User: The target is a CID domain-containing protein from Bilateria.

Target sequence: MCFFHQLFSMIEMKPPISRAKMMSVTKSAIKAIKLYKHVVQLVEKFVKKCKPELKVPGLYVVDSIVRQSRHQFGVDKDVFGPRFLKNFTETFHHLYCCPEEDKTKILRVLKLWQKNGVFEMDTIQPLMDMAHRPAGTAAAEGEYVYNSSLD

Starting binder: GEEEEKLFEMLKKALKKSELSEDLQKFLLALLEDATPKDKDVLMYVRAFLEVVESKSPLVKEIRKAYEKVASQ

A model of the two together, with the target as the first chain:
Amino acid sequence: MCFFHQLFSMIEMKPPISRAKMMSVTKSAIKAIKLYKHVVQLVEKFVKKCKPELKVPGLYVVDSIVRQSRHQFGVDKDVFGPRFLKNFTETFHHLYCCPEEDKTKILRVLKLWQKNGVFEMDTIQPLMDMAHRPAGTAAAEGEYVYNSSLD
Amino acid sequence: GEEEEKLFEMLKKALKKSELSEDLQKFLLALLEDATPKDKDVLMYVRAFLEVVESKSPLVKEIRKAYEKVASQ
Repeated sequence: MCFFHQLFSMIEMKPPISRAKMMSVTKSAIKAIKLYKHVVQLVEKFVKKCKPELKVPGLYVVDSIVRQSRHQFGVDKDVFGPRFLKNFTETFHHLYCCPEEDKTKILRVLKLWQKNGVFEMDTIQPLMDMAHRPAGTAAAEGEYVYNSSLD
Repeated sequence: GEEEEKLFEMLKKALKKSELSEDLQKFLLALLEDATPKDKDVLMYVRAFLEVVESKSPLVKEIRKAYEKVASQ
């Protein structure tokens, strides 16, 4: 099943999106690496146009693709991370159109990216600042099962 | 090319008349909003539509036939 079908089938789904579905989307994106610019474009359009409740799942797709690409090809050979980076400001503007309760999930992913060196802090900090955080919200993180088992 | 542009317009028409959910119709039309009718972009969007739609309507069949003709060249 190709990447287009995998991603588009998410449009009608309700969160939470299963780990198996995330792995299928991710594996299909990696298989389509020769078209990585279109893969990234489609994910960015998914984030832009999806319903608010699918914004965080869209971020999880970005995260899953980048981490799997770096795991499989190495940081220096990952084409997806640098390509997503080009439009992060616009992409995160759309991500923050999520329900208010989901904003902490976005911040959690950004903190994990910083902790794990996925992107530099000069990239991460402006994206965190876009949340327009209410007082105390960032400190009240619930448990987040970061999907490190993209295998 | 002229064939890809015609396919692009057929795709827009088919999406508006499709049995796809409102959410999926809106999403696919939004993808076309910023697209150009270049060979690669048009064929990618048409293929995506044909993979999602299971309709046997005359319009969908016509799009599939046109897609296969252009894609084989």

All structures and effects on binding here are computed predictions about the interface, not measurements.

What does E33W do in the binder?

Advisor: It is expected to reduce affinity, so the starting design remains the incumbent. E33, in the binder's second helix, has no steady target contact, yet with tryptophan there the binder cannot be placed reliably. The contacts do not explain why.

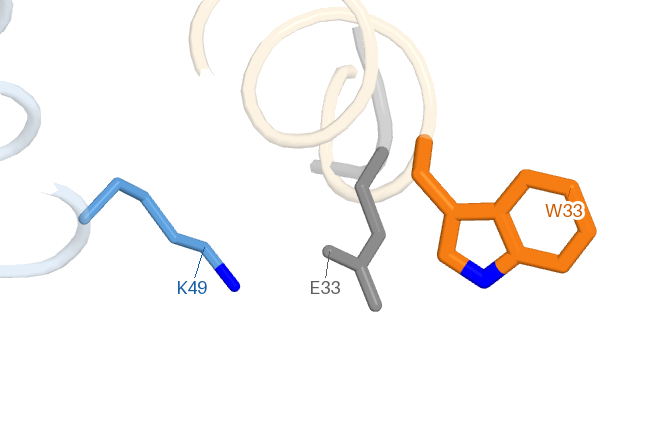
E33W overlaid on the earlier pose near target K49, with the old side chain gray, the new one orange and target residues blue. Here and below, any dashes link polar atoms that lie close in one sampled model; the discussion ignores those that don't recur across predictions.

User: What about L28F, in the same helix?

Advisor: This variant is predicted to bind more tightly and becomes the incumbent. Both leucine and phenylalanine rest against target F8, but the larger aromatic side chain may fit this hydrophobic surface better. The backbone of binder A30 also gains a hydrogen bond to target K49.

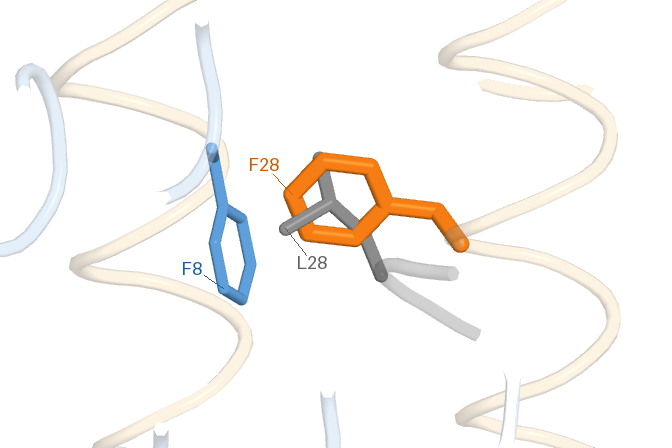
L28F beside target F8.

User: And D23V together with F27L?

Advisor: The pair is expected to reduce affinity sharply and is dropped. In the second helix, binder D23 forms a salt bridge with target K51, while F27 nestles among target F8, I11, F46 and K49. Valine removes the charge and leucine offers less surface, so either could be why no dependable pose emerges.

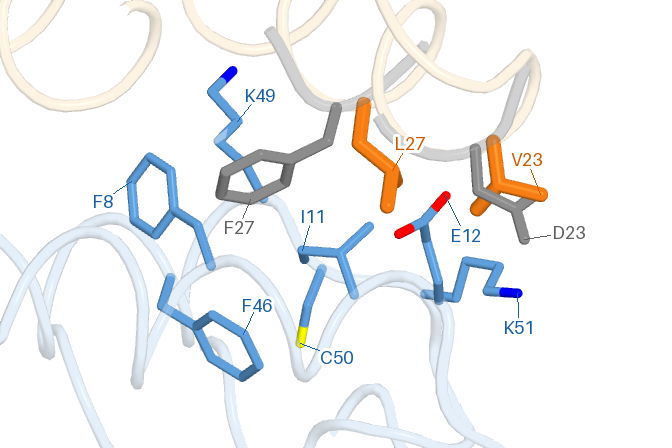
D23V and F27L overlaid on the earlier pose, with target F8, I11, F46, K49 and K51.

User: How does D34R fare?

Advisor: Binding is predicted to be much weaker, so the incumbent stays. Binder D34, also in the second helix, forms salt bridges with target K48 and K49. Arginine puts a positive charge beside both lysines, probably turning attraction into repulsion, and the binder's placement becomes uncertain.

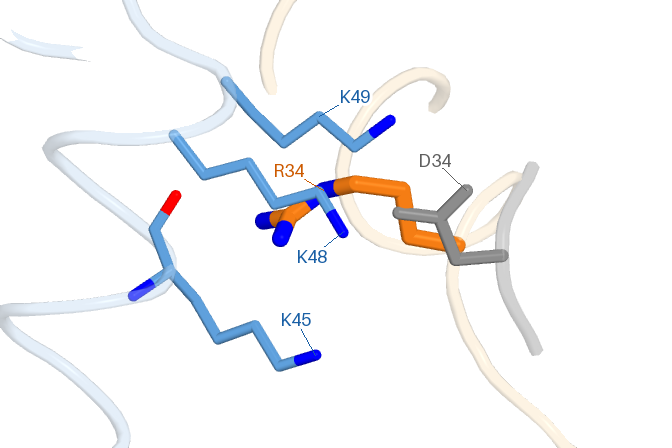
D34R overlaid on the earlier pose near target K45, K48 and K49.

User: What if F28L is combined with D34H?

Advisor: This variant is predicted to bind far more weakly and is discarded. It gives up the phenylalanine against target F8 and the negative charge facing target K48 and K49, leaving no reliable pose. Since the starting design docks with L28, the lost charge is the likelier cause, though the two are not separated.

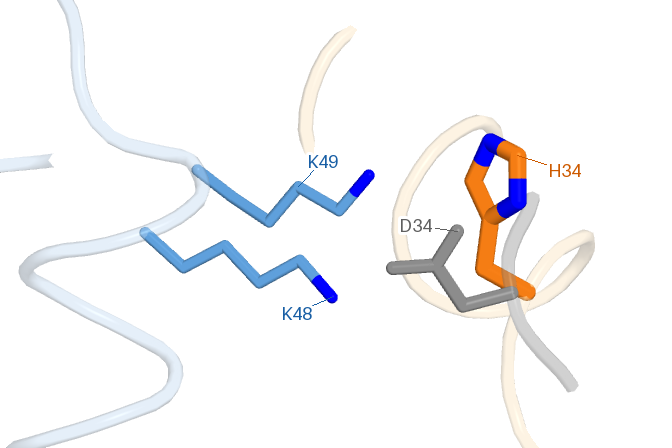
D34H overlaid on the earlier pose near target K48 and K49.

User: What happens with D23H and Y45H?

Advisor: A large drop in affinity is expected, and neither is kept. Binder D23 pairs with target K51, whereas Y45, in the third helix, only grazes target K45. Mostly uncharged histidine is a poor substitute in a salt bridge, but either substitution could account for the failure to settle into a pose.

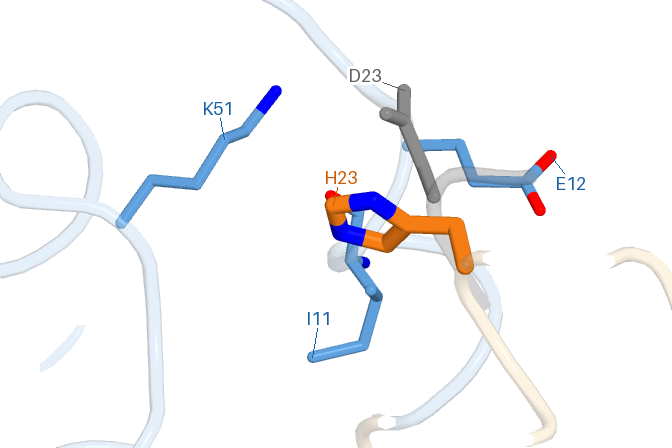
D23H near target I11, E12 and K51.

User: And F28M with M44L?

Advisor: Predicted affinity is about unchanged, so the incumbent stands. Binder M28 touches target F8 just as F28 does. In the third helix, L44 keeps methionine's contacts with target F4, Q41 and L42 and adds H38, while binder L24 loses touch with target E12. Both substitutions may be neutral, or they may cancel.

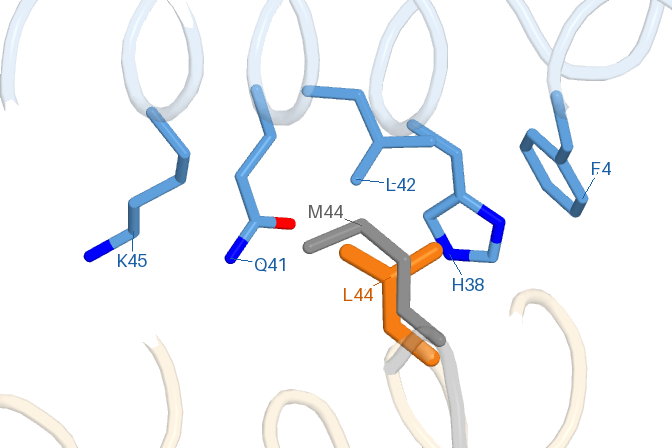
M44L among target F4, H38, Q41, L42 and K45.

User: What does L24I do?

Advisor: It is expected to reduce affinity and is not adopted. Binder L24, in the second helix, lies against target F8, I11 and E12, but isoleucine reaches only the last two. Binder A30 also loses its hydrogen bond to target K49, and M44 its contact with target L42. Branching closer to the backbone may disturb the seating of both helices.

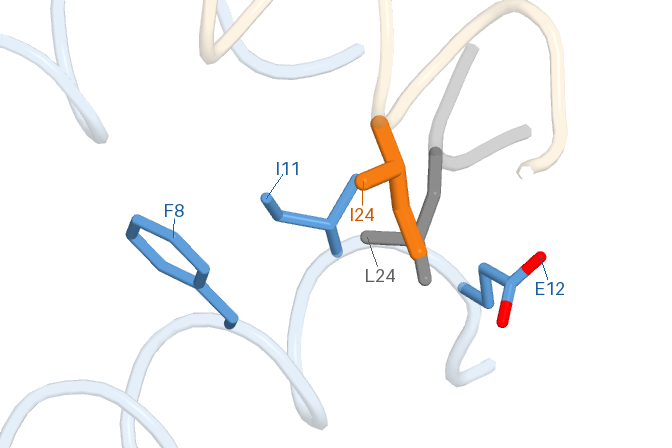
L24I beside target F8, I11 and E12.

User: How about M44H?

Advisor: The variant is predicted to bind much more weakly, and the incumbent holds. Binder M44 sits against target F4, Q41 and L42, a largely hydrophobic patch. A rigid, polar ring probably suits that site poorly, and no convincing pose remains.

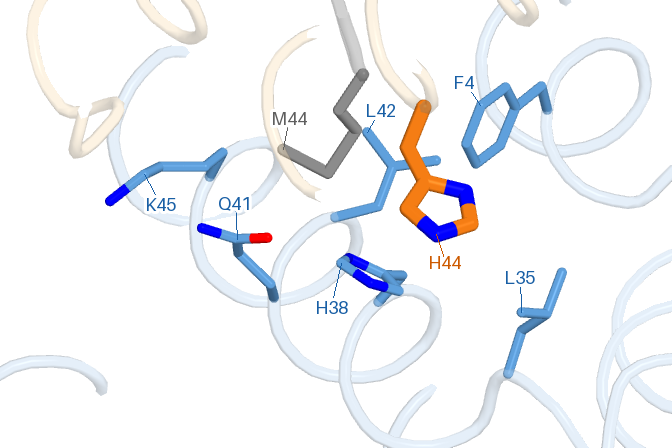
M44H near target F4, H38, Q41 and L42.

User: And M44L by itself?

Advisor: It is expected to enhance affinity and joins L28F in the incumbent. Leucine retains target F4, Q41 and L42 and adds H38, so a branched hydrophobic side chain seems to fit better than methionine. This also suggests that F28M offsets the benefit when the two are paired.

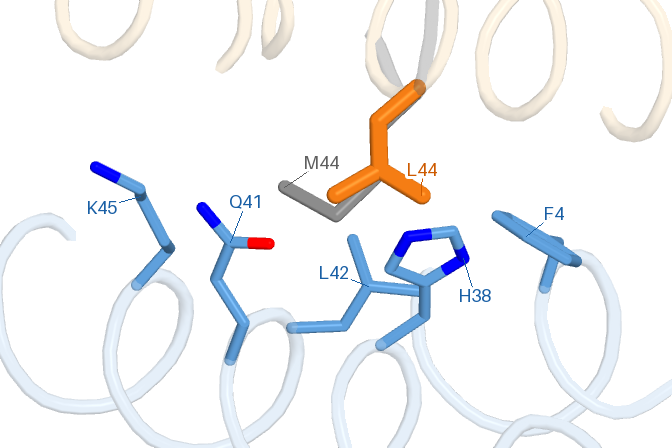
M44L with target F4, H38, Q41, L42 and K45.

User: What comes of S18K with A30G?

Advisor: Tighter binding is predicted, and both are carried forward. Binder position 18, in a loop, makes no steady contact as either residue. G30 loses alanine's packing against target K49 but keeps the hydrogen bond, which needs only the backbone. Meanwhile binder V52 gains contact with target F8 as F28 loses it. The binder may be settling differently, but neither substitution can be credited alone.

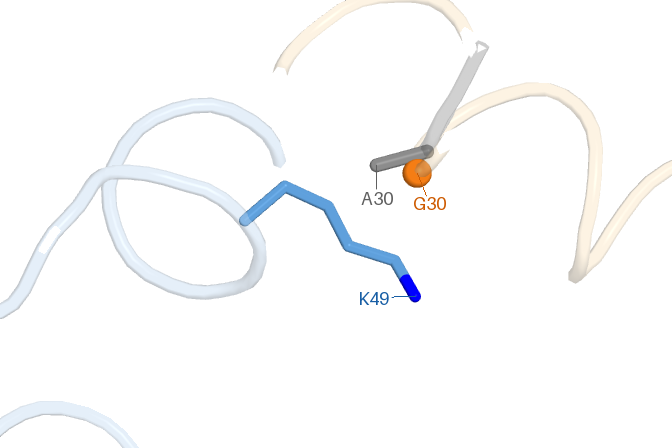
A30G beside target K49.

User: What about R47N, in the third helix?

Advisor: It is expected to reduce affinity greatly and is rejected. Asparagine still touches target F4, as arginine does, but three other contacts disappear: binder D23 with target E12, binder Y45 with target K45, and binder V52 with target F8. Arginine's long side chain may cover F4 in a way that steadies the wider interface.

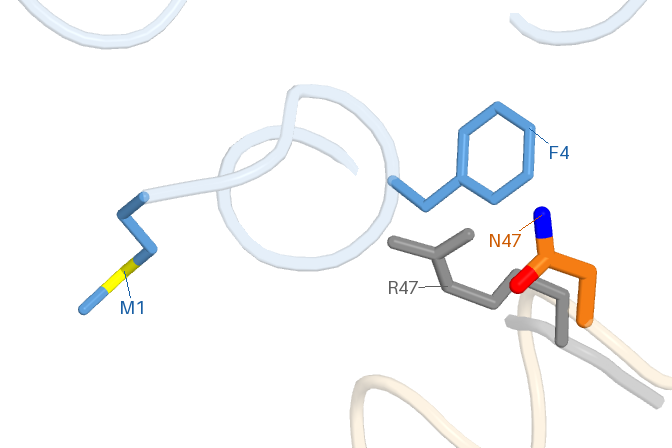
R47N near target M1 and F4.

User: And Y45Q?

Advisor: Predicted binding is far weaker, so tyrosine stays. In the current incumbent, binder Y45 both lies against target K45 and hydrogen-bonds to it, whereas glutamine hardly reaches it. An aromatic ring offers a broad face for a lysine's hydrocarbon stem, which glutamine probably cannot replace.

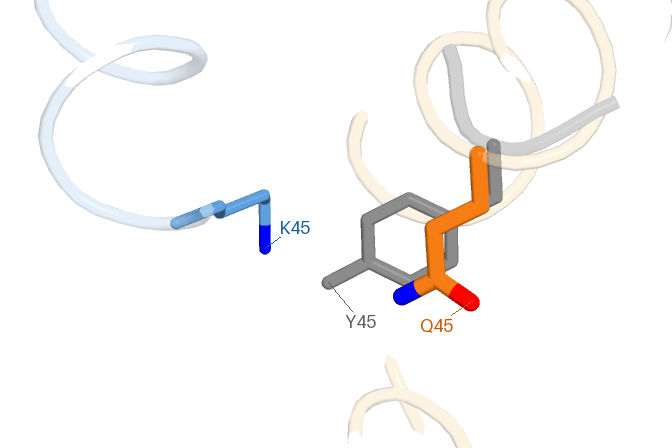
Y45Q beside target K45.

User: What does L24I do in the current incumbent?

Advisor: Here it is expected to enhance affinity, and it is kept. Leucine and isoleucine both contact target I11 and E12. Binder F28 gains target I11, although binder E33 loses a salt bridge with target K49 and L44 loses target H38. With M44L, S18K and A30G present, L24 already lacks its contact with target F8, so isoleucine may have less to forfeit than before.

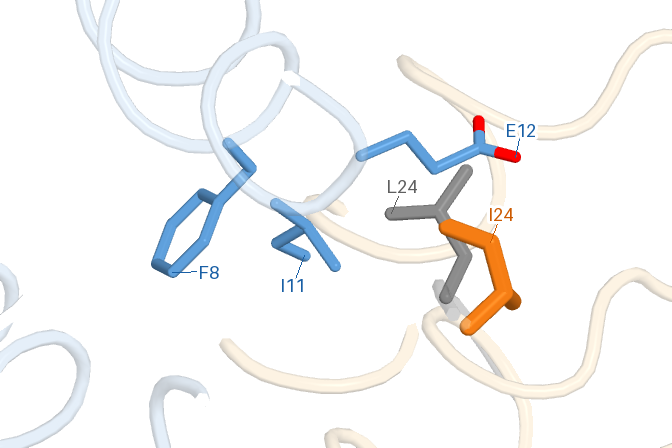
L24I with target F8, I11 and E12.

User: How does D34H fare alongside E51S?

Advisor: The variant is predicted to bind far more weakly and is set aside. Histidine removes the charge that pairs binder D34 with target K48 and K49. Serine shortens binder E51, in the third helix, which rests on target H5 and shares a backbone hydrogen bond with it. The pose becomes unreliable, and either substitution could contribute.

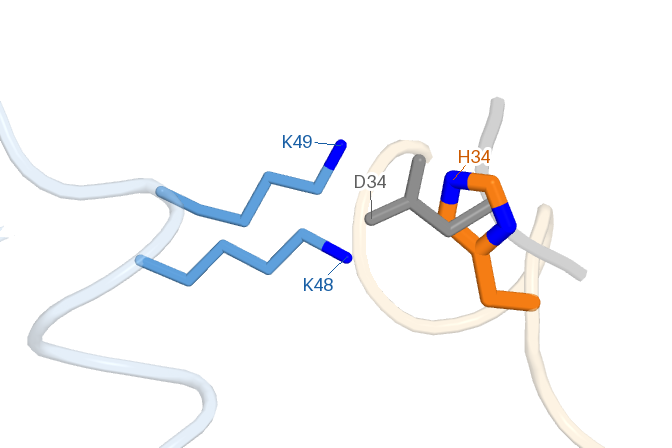
D34H near target K48 and K49.

User: And D34L alone?

Advisor: A steep fall in affinity is expected, so aspartate stays. Leucine is similar in shape but cannot form salt bridges with target K48 and K49, and the binder has no clear placement. This suggests that losing the negative charge is costly even without adding a positive one.

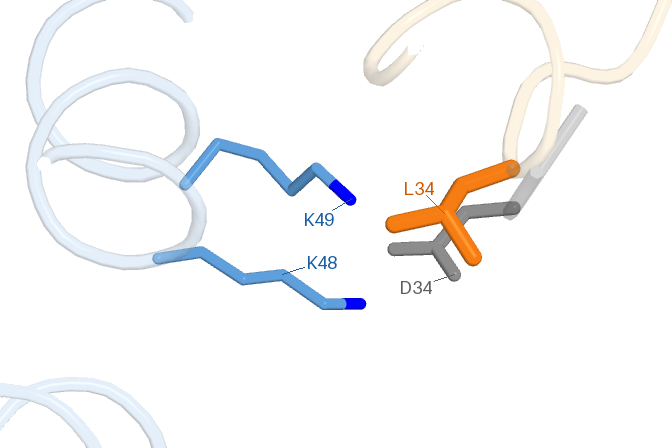
D34L near target K48 and K49.

User: What about D23E with D34I?

Advisor: Together they are expected to reduce affinity severely, and the incumbent is retained. Binder E23 keeps the salt bridge with target K51 but packs against target I11 instead of E12 and K51. Binder I34 merely touches target K48, with both salt bridges gone.

The pose shifts. Binder D39 gains a salt bridge with target K45, binder L7 meets target C2, and F28 moves from target I11 to F8. The hydrogen bonds from binder G30 to target K49 and binder D41 to target Q41 vanish. Given D34L, the lost charge probably matters, though D23E may contribute.

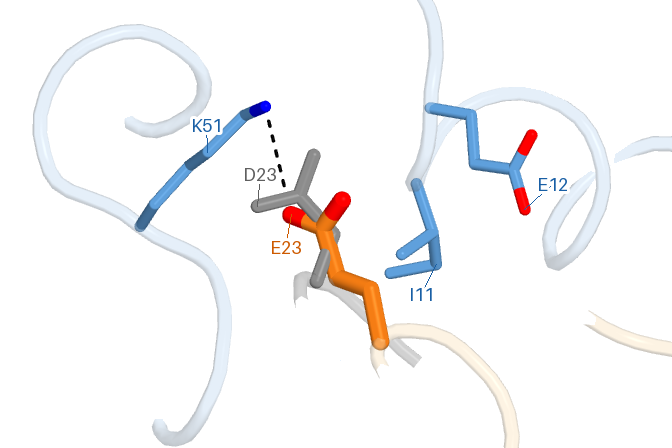
D23E near target I11, E12 and K51.

User: What does F28P do?

Advisor: Much weaker binding is predicted, so phenylalanine stays. Binder F28 rests against target I11. Proline removes that ring and cannot donate a backbone hydrogen bond, so it probably distorts the second helix, and no trustworthy pose is found.

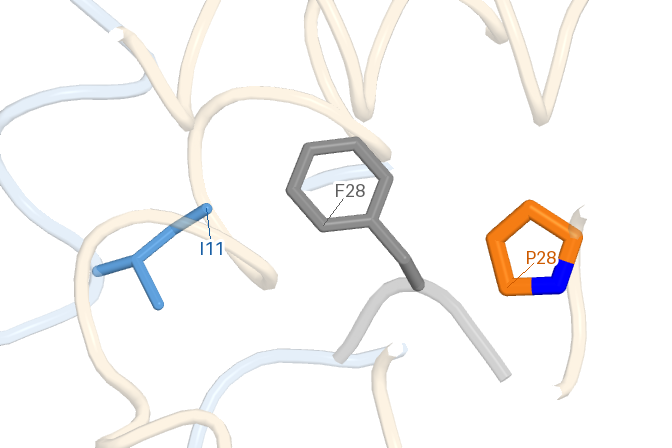
F28P overlaid on the earlier pose near target I11.

User: And K17S with A71I?

Advisor: The pair is expected to enhance affinity and enters the incumbent. Neither binder position 17, in a loop, nor 71, in the fourth helix, contacts the target steadily before or after. Binder E51 gains target C2, while binder Y45 loses its hydrogen bond to target K45. These contacts do not readily explain the gain, which may be indirect and cannot be assigned to either substitution.

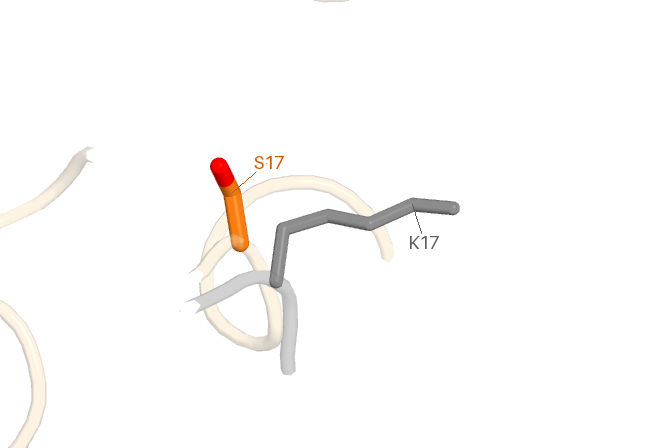
K17S, with no target residue close enough to be drawn.

User: Which design is best overall?

Advisor: The current incumbent, carrying K17S, S18K, L24I, L28F, A30G, M44L and A71I. It is predicted to bind far more tightly than the starting design, with a confidently modelled interface.

Final binder: GEEEEKLFEMLKKALKSKELSEDIQKFFLGLLEDATPKDKDVLLYVRAFLEVVESKSPLVKEIRKAYEKVISQ

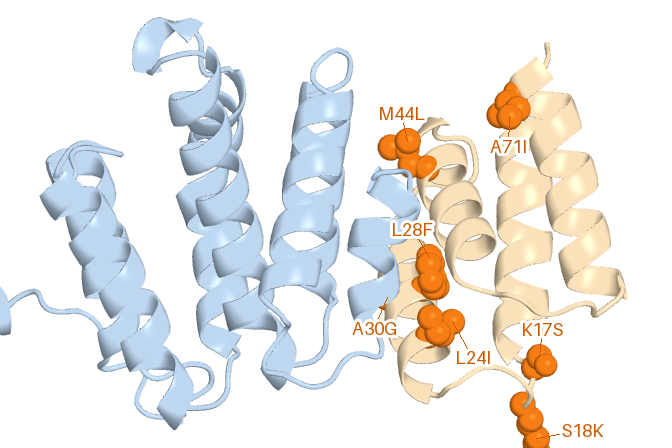
The final complex, with the target pale blue, the binder pale orange and the side chains that differ from the start as orange spheres.

User: What does this target want from a binder?

Advisor: The predictions favor two helices that cover the hydrophobic surface around target F4, F8, I11, L42 and F46, with acidic side chains meeting the neighboring lysines.

In the binder's second helix, the clearest preference is for D34, facing target K48 and K49. Binder D23 pairs with target K51, and F27 spans target F8, I11 and F46, though neither is changed in isolation. Phenylalanine is favored at binder position 28, and the choice of leucine or isoleucine at 24 depends on the rest of the design. Position 30 can bond to target K49 through its backbone alone.

In the third helix, the predictions favor leucine at 44 against target F4 and L42, tyrosine at 45 along target K45, and a long arginine at 47 over target F4. Binder A48 and V52 cover target F8, and E51 meets target C2, F4 and H5.

They disfavor losing or reversing the charge at binder position 34, proline at 28, tryptophan at 33, histidine at 44, and smaller amide side chains at 45 or 47.